Ranking antibody variants against a Lactobacillales antitoxin

A methionine sits in a loop of this Lactobacillales antitoxin, its flexible, greasy side chain next to a polar asparagine. Nearby helices and strands add aromatic rings and a few charges, making up the site that an antibody Fv faces here. Structures and binding effects alike are computed rather than measured, so they may be mistaken.

Target: MLKSQYGIFKYPDGDIRLSIKFLDENYQTLGEFFIIEVNTFYPHIYKELEAVVTGQKEESDFGGNMLNIDIGKEETEVYYQMDDESLGEPCFISTDELYKLVLEWKEMEEKMHRGEDIFPVILED

Starting antibody: VH: QVQLVQSGAEVKKPGASVKVSCKASGYTFTNYVMHWVRQAPGQGLEWMGYIFSYLRITKYNEKFRGKATMTSDTSASTAYMELSSLRSDDTAVYYCARSTPYSFSMDYWGQGTTVTVSS VL: DIVMTQSPSTLSASVGDRVTITCKASQDIFDALAWYQQKPGKAPKLLISDLNKLQSGVPSRFSGSGSGTEFTLTISSLQPDDFATYFCQQFRGAPQTFGQGTKLEIK

Backbone model:
């Protein structure tokens, strides 16, 4: 599993959102996918990943507010929707590993909303 | 106090360009997405695109690709939209509006900038 | 593009009435729907975000409901301040799109 650190964004209106940073900088785009798209579209991202992981689909995709994923049986590409320039590079991750990360994200997000301390966690491979 | 203050009304001839500004205050400019929305006289709302300055991302409604250019100056907390090659059907009120990157519902809007294109 | 079909285009009602405005999306937009109120010469005002989240300062007589492709804005007891034009907006995907609007007029 990729090493990561969880955090919390607090907005002035009282809204709180889970954040993540992967220690490997090659996975910055994946972290931003979690921060933006998984926060927003968890049930639907989970459903498409599950469909490929369980063999219901050979491949799938999901487009969010800013990022897309192209889900293959073995590997998923995570990349920005680009009209002009982007700072983010495409990221490739095993589809099974991404599925496990999305499930972990949801567990941590639920803990955060229950007021449980989610302490920064570094997950080792 | 979140505030979005737009530049004043503009009257332009066909073929000209116009640059509309939207100065933000009362929040961290880079943490929010700035959208541009137009409303032609007596018409509904059309989303034109957004800029998210934290990641330097822009996304355009395909209808406005090549017509509109969105930029920002983060040190001045200001977003800009430039319209080129103006035509009479570009006559509209142009709004800036912010959202979080998580929900593109637009919670604060500028007062609007009326652009009138007449021959 | 995701087409938002809003109905009715015009609605005449009296103070105290319960009114409903409907939006249909051309595809599943989950809960990525907002409702706005606009008065003449003014910017739109966000009423409800993310399907049913009432915005701060918006009266509780406003409510949103629906799912997937069909959505409803309800005003439980119409007040004089509520005569305006109402728009739904989807933000499931680019381009974001609005309904064509519902003008709520005094009967």
């Amino acid at each position: 599993m990729l090493k990561s650190q969880y955090g919390i964004f607090k907005y002035p209106d009282g809204d709180i959102r889970l954040s993540i940073k992967f220690l490997d900088e090659n996975y910055q785009t994946l972290g931003e996918f979690f921060i933006i798209e998984v926060n927003t579209f968890y049930p639907h991202i989970y459903k498409e990943l599950e469909a490929v992981v369980t063999g219901q689909k050979e491949e799938s995709d999901f487009g969010g507010n800013m990022l897309n994923i192209d889900i293959g049986k073995e590997e998923t590409e995570v990349y920005y929707q680009m009209d002009d320039e982007s700072l983010g590079e495409p990221c490739f991750i095993s589809t099974d590993e991404l599925y496990k990360l999305v499930l972990e994200w949801k567990e941590m997000e639920e803990k955060m909303h229950r007021g449980e301390d989610i302490f920064p966690v570094i997950l080792e491979d | 106090q979140v505030q979005l203050v737009q530049s004043g009304a503009e009257v332009k001839k066909p073929g000209a360009s116009v640059k509309v500004s939207c100065k933000a205050s009362g929040y961290t400019f880079t943490n929010y997405v700035m959208h541009w929305v137009r409303q032609a006289p007596g018409q509904g709302l059309e989303w034109m695109g957004y800029i998210f300055s934290y990641l330097r991302i822009t996304k355009y409604n395909e209808k406005f690709r090549g017509k509109a250019t969105m930029t920002s100056d983060t040190s001045a907390s200001t977003a800009y939209m430039e319209l080129s090659s103006l035509r009479s059907d570009d006559t509209a009120v142009y709004y800036c509006a912010r959202s979080t990157p998580y929900s593109f519902s637009m919670d604060y809007w500028g007062q609007g900038t009326t652009v009138t294109v007449s021959s | 593009d995701i087409v938002m079909t809003q109905s009715p285009s015009t609605l005449s009602a009296s103070v105290g009435d319960r009114v409903t405005i409907t939006c249909k999306a051309s595809q599943d937009i989950f809960d990525a729907l907002a409702w706005y109120q606009q008065k003449p010469g003014k910017a739109p005002k966000l009423l409800i975000s993310d399907l049913n989240k009432l915005q701060s300062g918006v009266p509780s007589r406003f409510s949103g409901s629906g799912s997937g492709t069909e959505f409803t804005l309800t005003i439980s007891s119409l007040q004089p301040d509520d005569f305006a034009t109402y728009f739904c907006q989807q933000f499931r995907g680019a381009p974001q799109t609005f309904g064509q609007g519902t003008k709520l007029e005094i009967k």

HC and LC mark the antibody's heavy and light chains, each numbered sequentially, and residues without a chain label belong to the target. Each trial makes one or more swaps in the template, the best design so far.

Trial 1. Swapping V to W at HC position 33 would impair recognition of the target. True? Result: not true; predicted recognition stays steady. In CDR-H1, the valine only grazes M66, whereas the larger tryptophan reaches I36. The pose shifts, HC K59 gains hydrogen bonds, and HC Y102 and HC F104 lose packing against Y11 and M66 respectively. Gains and losses plausibly cancel, and the template stays.

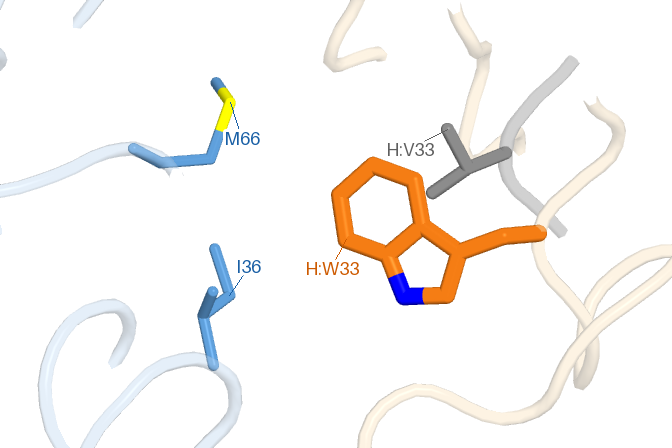
V to W at HC position 33 beside I36 and M66, with the old side chain gray, the new one orange and target residues blue. Throughout, dashed lines are the polar contacts of just the one model drawn; the text goes by what most predictions agree on, which may be fewer bonds.

Trial 2. With Y to L at HC position 50 and F to Q at LC position 30, would you call the binder stronger or weaker? Result: weaker, by prediction. The template's tyrosine hydrogen-bonds to the N65 backbone and leans on M66, while its phenylalanine nestles against F41, H44 and F62. The variant cannot be placed reliably. Leucine's lack of a hydroxyl may matter, but neither swap is tested alone.

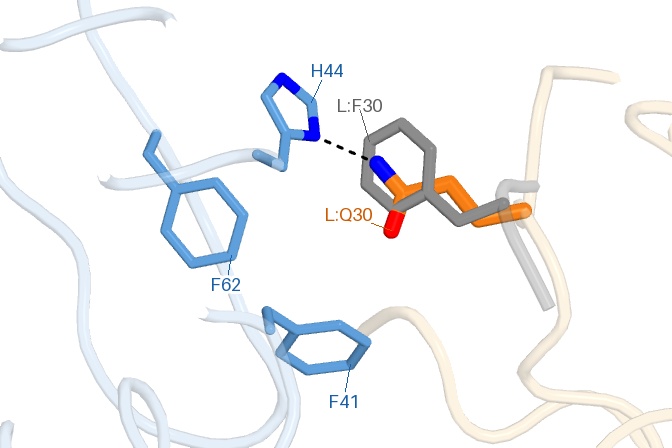
F to Q at LC position 30, with F41, H44 and F62.

Trial 3. Would three HC swaps, Y to W at position 32, T to H at 58 and P to L at 101, hurt how this binder sticks? Result: yes, they are predicted to hurt badly. In the template, HC Y32 rests against Y11, HC T58 hydrogen-bonds to D84, and HC P101 skims Y11, I36, N65 and M66. The new pose is uncertain. Added bulk could crowd the site, or losing proline could loosen CDR-H3.

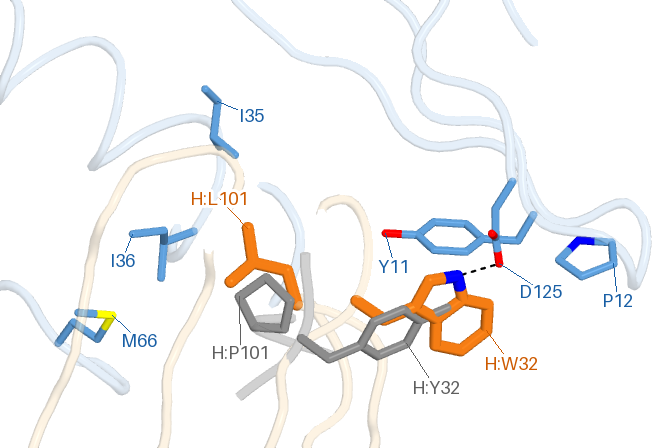
P to L at HC position 101 and Y to W at HC position 32, near Y11, I36 and M66.

Trial 4. Where does a variant with Y to R at HC position 32, S to M at HC position 103 and F to L at LC position 30 stand? Result: far behind the template in predicted binding. It gives up the rings facing Y11 and the F41 patch, and enlarges a serine that brushes N65. With no dependable pose, the blame cannot be divided.

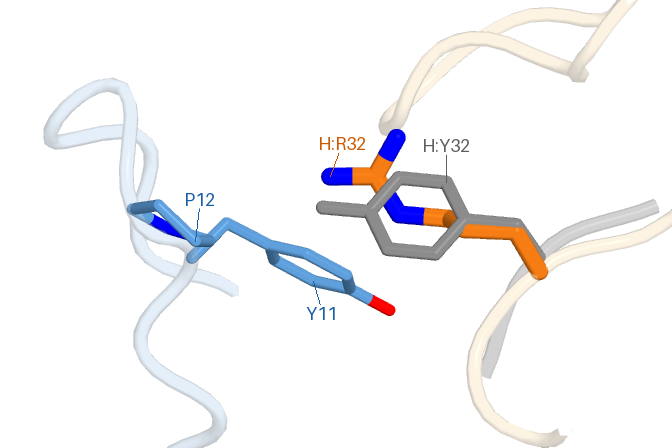
Y to R at HC position 32 near Y11 and P12, with the variant laid onto the template's pose.

Trial 5. Do F to D at HC position 52 and F to Q at HC position 104 damage the interface? Result: yes, predicted binding suffers greatly. Both phenylalanines press against M66, and HC F104 also covers N65. No clear pose emerges, but charged and polar replacements are probably poor company for a methionine.

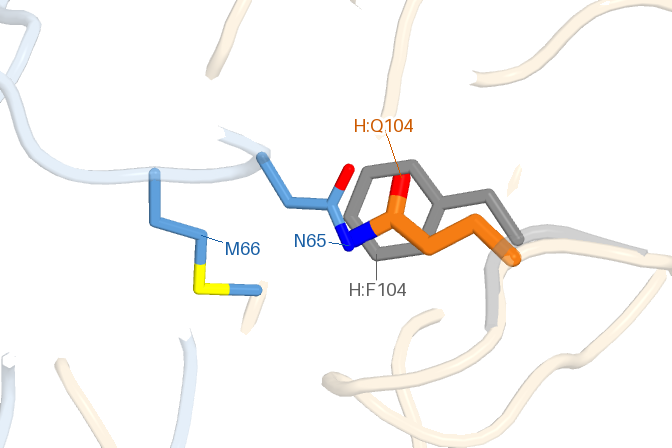
F to Q at HC position 104 near N65 and M66, with the variant laid onto the template's pose.

Trial 6. What is the expected affinity change for F to N at HC position 104 alone? Result: a predicted decrease. This isolates the CDR-H3 ring lying over N65 and M66. The asparagine's placement is unresolved, though a short amide presumably cannot supply the same broad nonpolar surface.

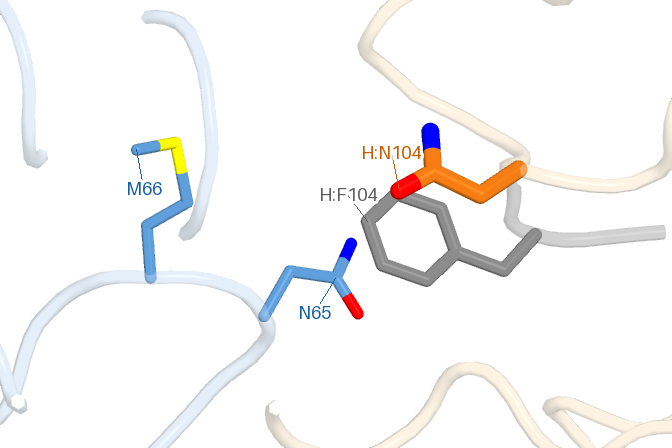
F to N at HC position 104, with N65 and M66.

Trial 7. Swapping F to L at HC position 104 and F to I at LC position 30 would impair recognition. True? Result: true, modelled recognition is impaired. Leucine still meets N65 and M66, but isoleucine makes no lasting contact with the target. HC Y102 also loses its backbone hydrogen bond to T40, although new contacts appear at N39 and E124. Staying hydrophobic at both positions is apparently not enough.

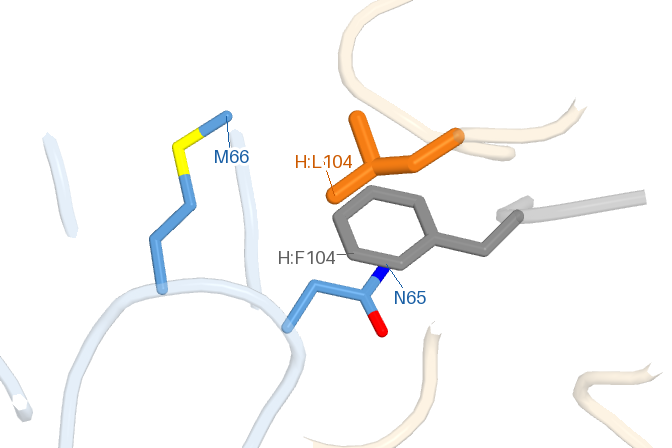
F to L at HC position 104, with N65 and M66.

Trial 8. Would F to L at HC position 52 and I to F at HC position 57 make a stronger or weaker binder? Result: much weaker, as computed. In the template, these CDR-H2 residues lie against M66 and Y80 respectively. The variant has no trustworthy pose. Both swaps keep a greasy character, which suggests that shape matters here.

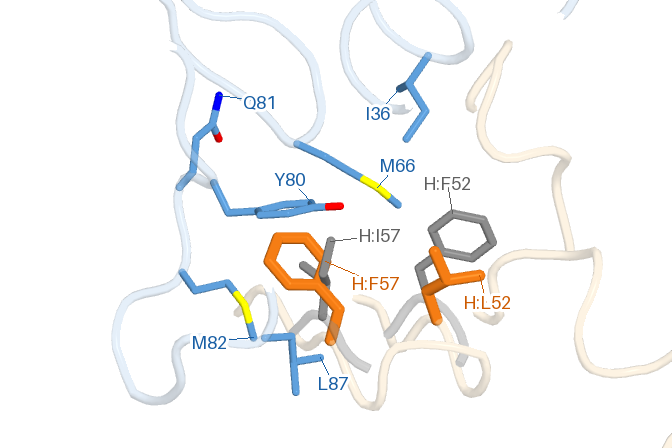
I to F at HC position 57 and F to L at HC position 52, near M66, Y80, M82 and L87.

Trial 9. Would L to Y at HC position 55 hurt the antibody's hold? Result: no, the prediction shows no real effect. Leucine touches E32 and Y80. Tyrosine keeps only E32, while HC I57 picks up L87, perhaps an even trade. The template is unchanged.

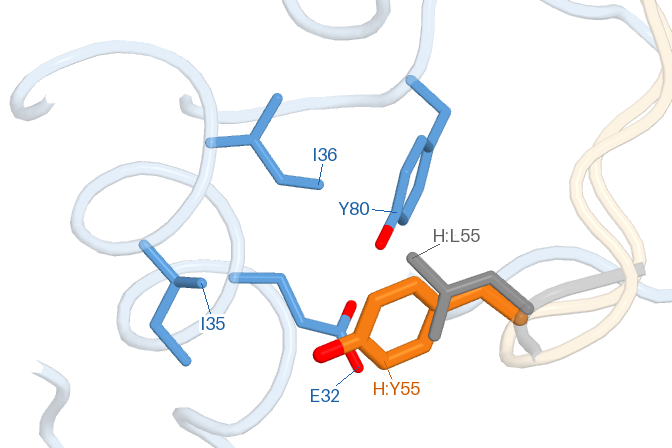
L to Y at HC position 55, with E32, I35, I36 and Y80.

Trial 10. Where do T to F at HC position 58 and F to S at LC position 30 leave the design? Result: level with the template in predicted binding. The threonine's hydrogen bond to D84 disappears, and serine lets go of F41, H44 and F62. New packing of HC I57 against M66 and HC Y102 against N39 may compensate. The LC ring thus seems dispensable in this combination, but neither swap is kept.

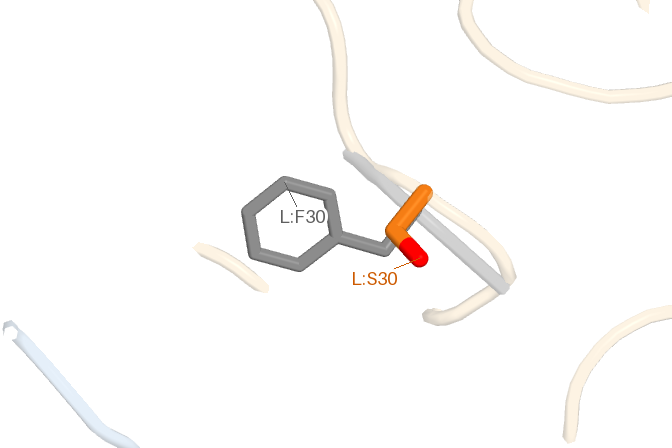
F to S at LC position 30, with the old binder laid onto the new pose and no target residue close enough to draw.

Trial 11. Does N to D at HC position 31 damage the interface? Result: no, predicted binding benefits greatly. The asparagine only brushes Y11, whereas aspartate settles against F9. The pose shifts, bringing HC I57 against M82 and L87, and HC K59 against M82. No new salt bridge appears, so the gain may come from this reseating. The variant becomes the template.

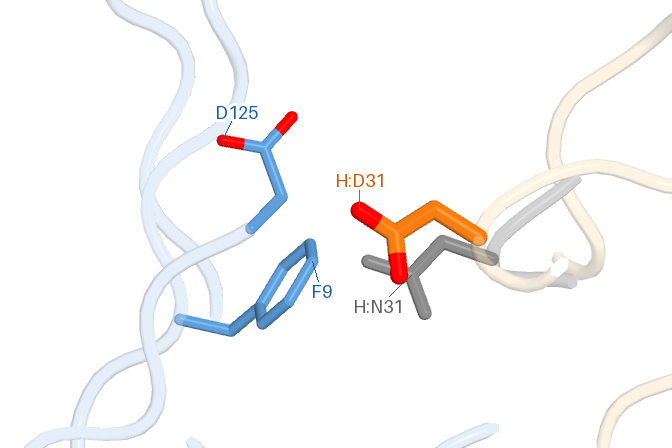
N to D at HC position 31, with F9 and D125.

Trial 12. What affinity change is expected from R to V at LC position 92? Result: a large predicted decrease. This CDR-L3 arginine lies along F62 and hydrogen-bonds to the G63 backbone. The variant's pose is in doubt, but valine is short and lacks a side-chain donor, so it probably cannot do both jobs.

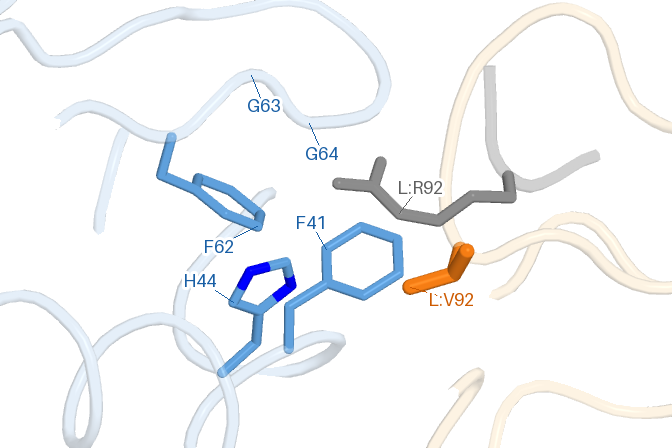
R to V at LC position 92, near F41, F62 and G63.

Trial 13. Three HC swaps, T to K at position 28, T to M at 58 and K to S at 59, would impair recognition. True? Result: true, and severely so in the prediction. The new lysine forms a salt bridge with D125, and methionine gains packing and a backbone hydrogen bond at S86. However, HC positions 57 and 59 lose their hold on M82, and LC F30 leaves F41. Those losses may outweigh the new bonds.

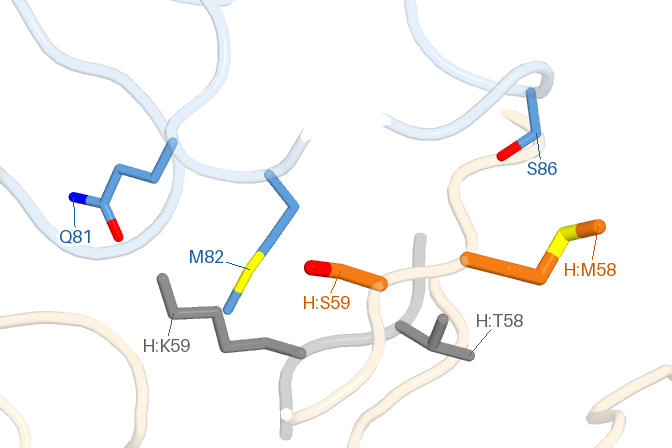
T to M at HC position 58 and K to S at HC position 59, with Q81, M82 and S86.

Trial 14. With S to G at HC position 103 and F to A at LC position 91, is the binder stronger or weaker? Result: predicted to be stronger. Both positions only graze N65 before and after, so the contacts do not explain the gain. Smaller residues might let the two CDR3 loops settle more easily. Both swaps join the template.

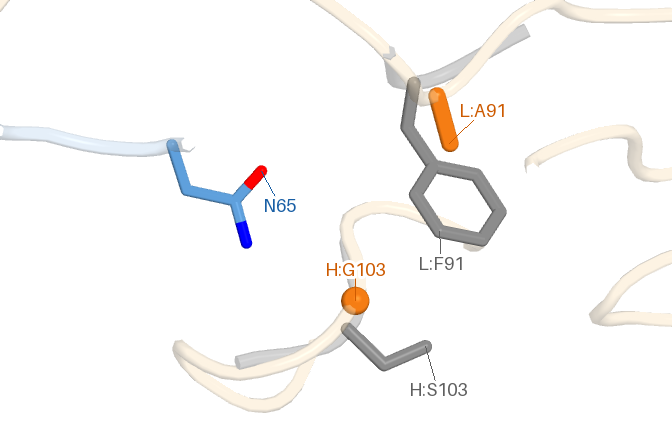
S to G at HC position 103 and F to A at LC position 91, with N65.

Trial 15. Would Y to R at HC position 54, Y to I at HC position 102 and G to S at LC position 93 hurt binding? Result: no, they are expected to help. Arginine turns a glancing contact with E32 into a salt bridge. Isoleucine gives up Y11 and I36, keeps R17, N39 and the backbone bond to T40, and adds packing against T40. LC position 93 stays out of steady contact. HC D31 also parts from the like-charged D125. Better charge pairing may explain the gain, though no swap is isolated. All three are carried forward.

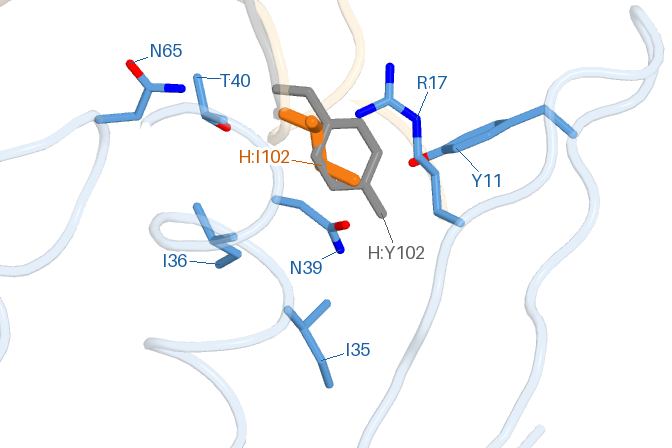
Y to I at HC position 102, near Y11, R17, N39 and T40.

Trial 16. Where does F to Y at LC position 30 stand? Result: level with the template in predicted binding. Either ring meets F41, H44 and F62, and the added hydroxyl seems to contribute little. The phenylalanine stays.

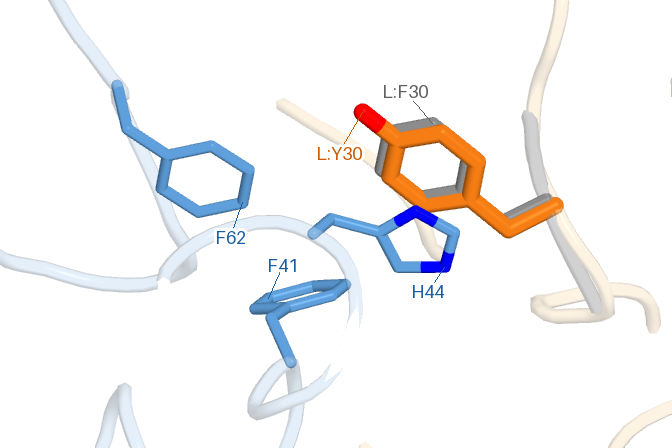
F to Y at LC position 30, with F41, H44 and F62.

The best design overall comes from trial 15 and is predicted to bind far better than the start. It carries HC D31, HC R54, HC I102, HC G103, LC A91 and LC S93.

Final antibody: VH: QVQLVQSGAEVKKPGASVKVSCKASGYTFTDYVMHWVRQAPGQGLEWMGYIFSRLRITKYNEKFRGKATMTSDTSASTAYMELSSLRSDDTAVYYCARSTPIGFSMDYWGQGTTVTVSS VL: DIVMTQSPSTLSASVGDRVTITCKASQDIFDALAWYQQKPGKAPKLLISDLNKLQSGVPSRFSGSGSGTEFTLTISSLQPDDFATYFCQQARSAPQTFGQGTKLEIK

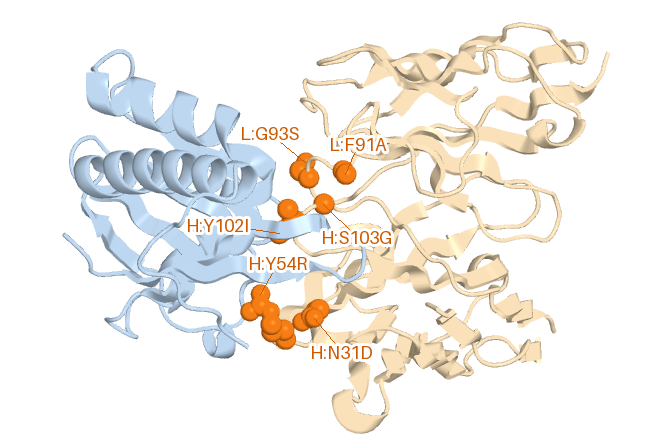
The final complex, with the target pale blue, the antibody pale orange and side chains that differ from the start as orange spheres.

For this target, the predictions favor aromatic rings around M66, supplied by HC Y50, HC F52 and HC F104. Beside them, branched, hydrophobic HC I57 covers Y80, M82 and L87, and the long LC R92 reaches F41, F62 and the G63 backbone. In CDR-H1, they favor aspartate at HC position 31 by F9, with HC Y32 against Y11. As parts of combined swaps, they also favor a positive HC R54 opposite E32, HC I102 against R17, N39 and T40, and small residues at HC position 103 and LC position 91.

There is some latitude at HC positions 33 and 55 and LC position 30. The predictions argue against putting polar residues in place of the rings around M66, shortening LC R92 to valine, or trading the packing at M82 for new polar bonds elsewhere. Even one hydrophobic side chain cannot be assumed to stand in for another.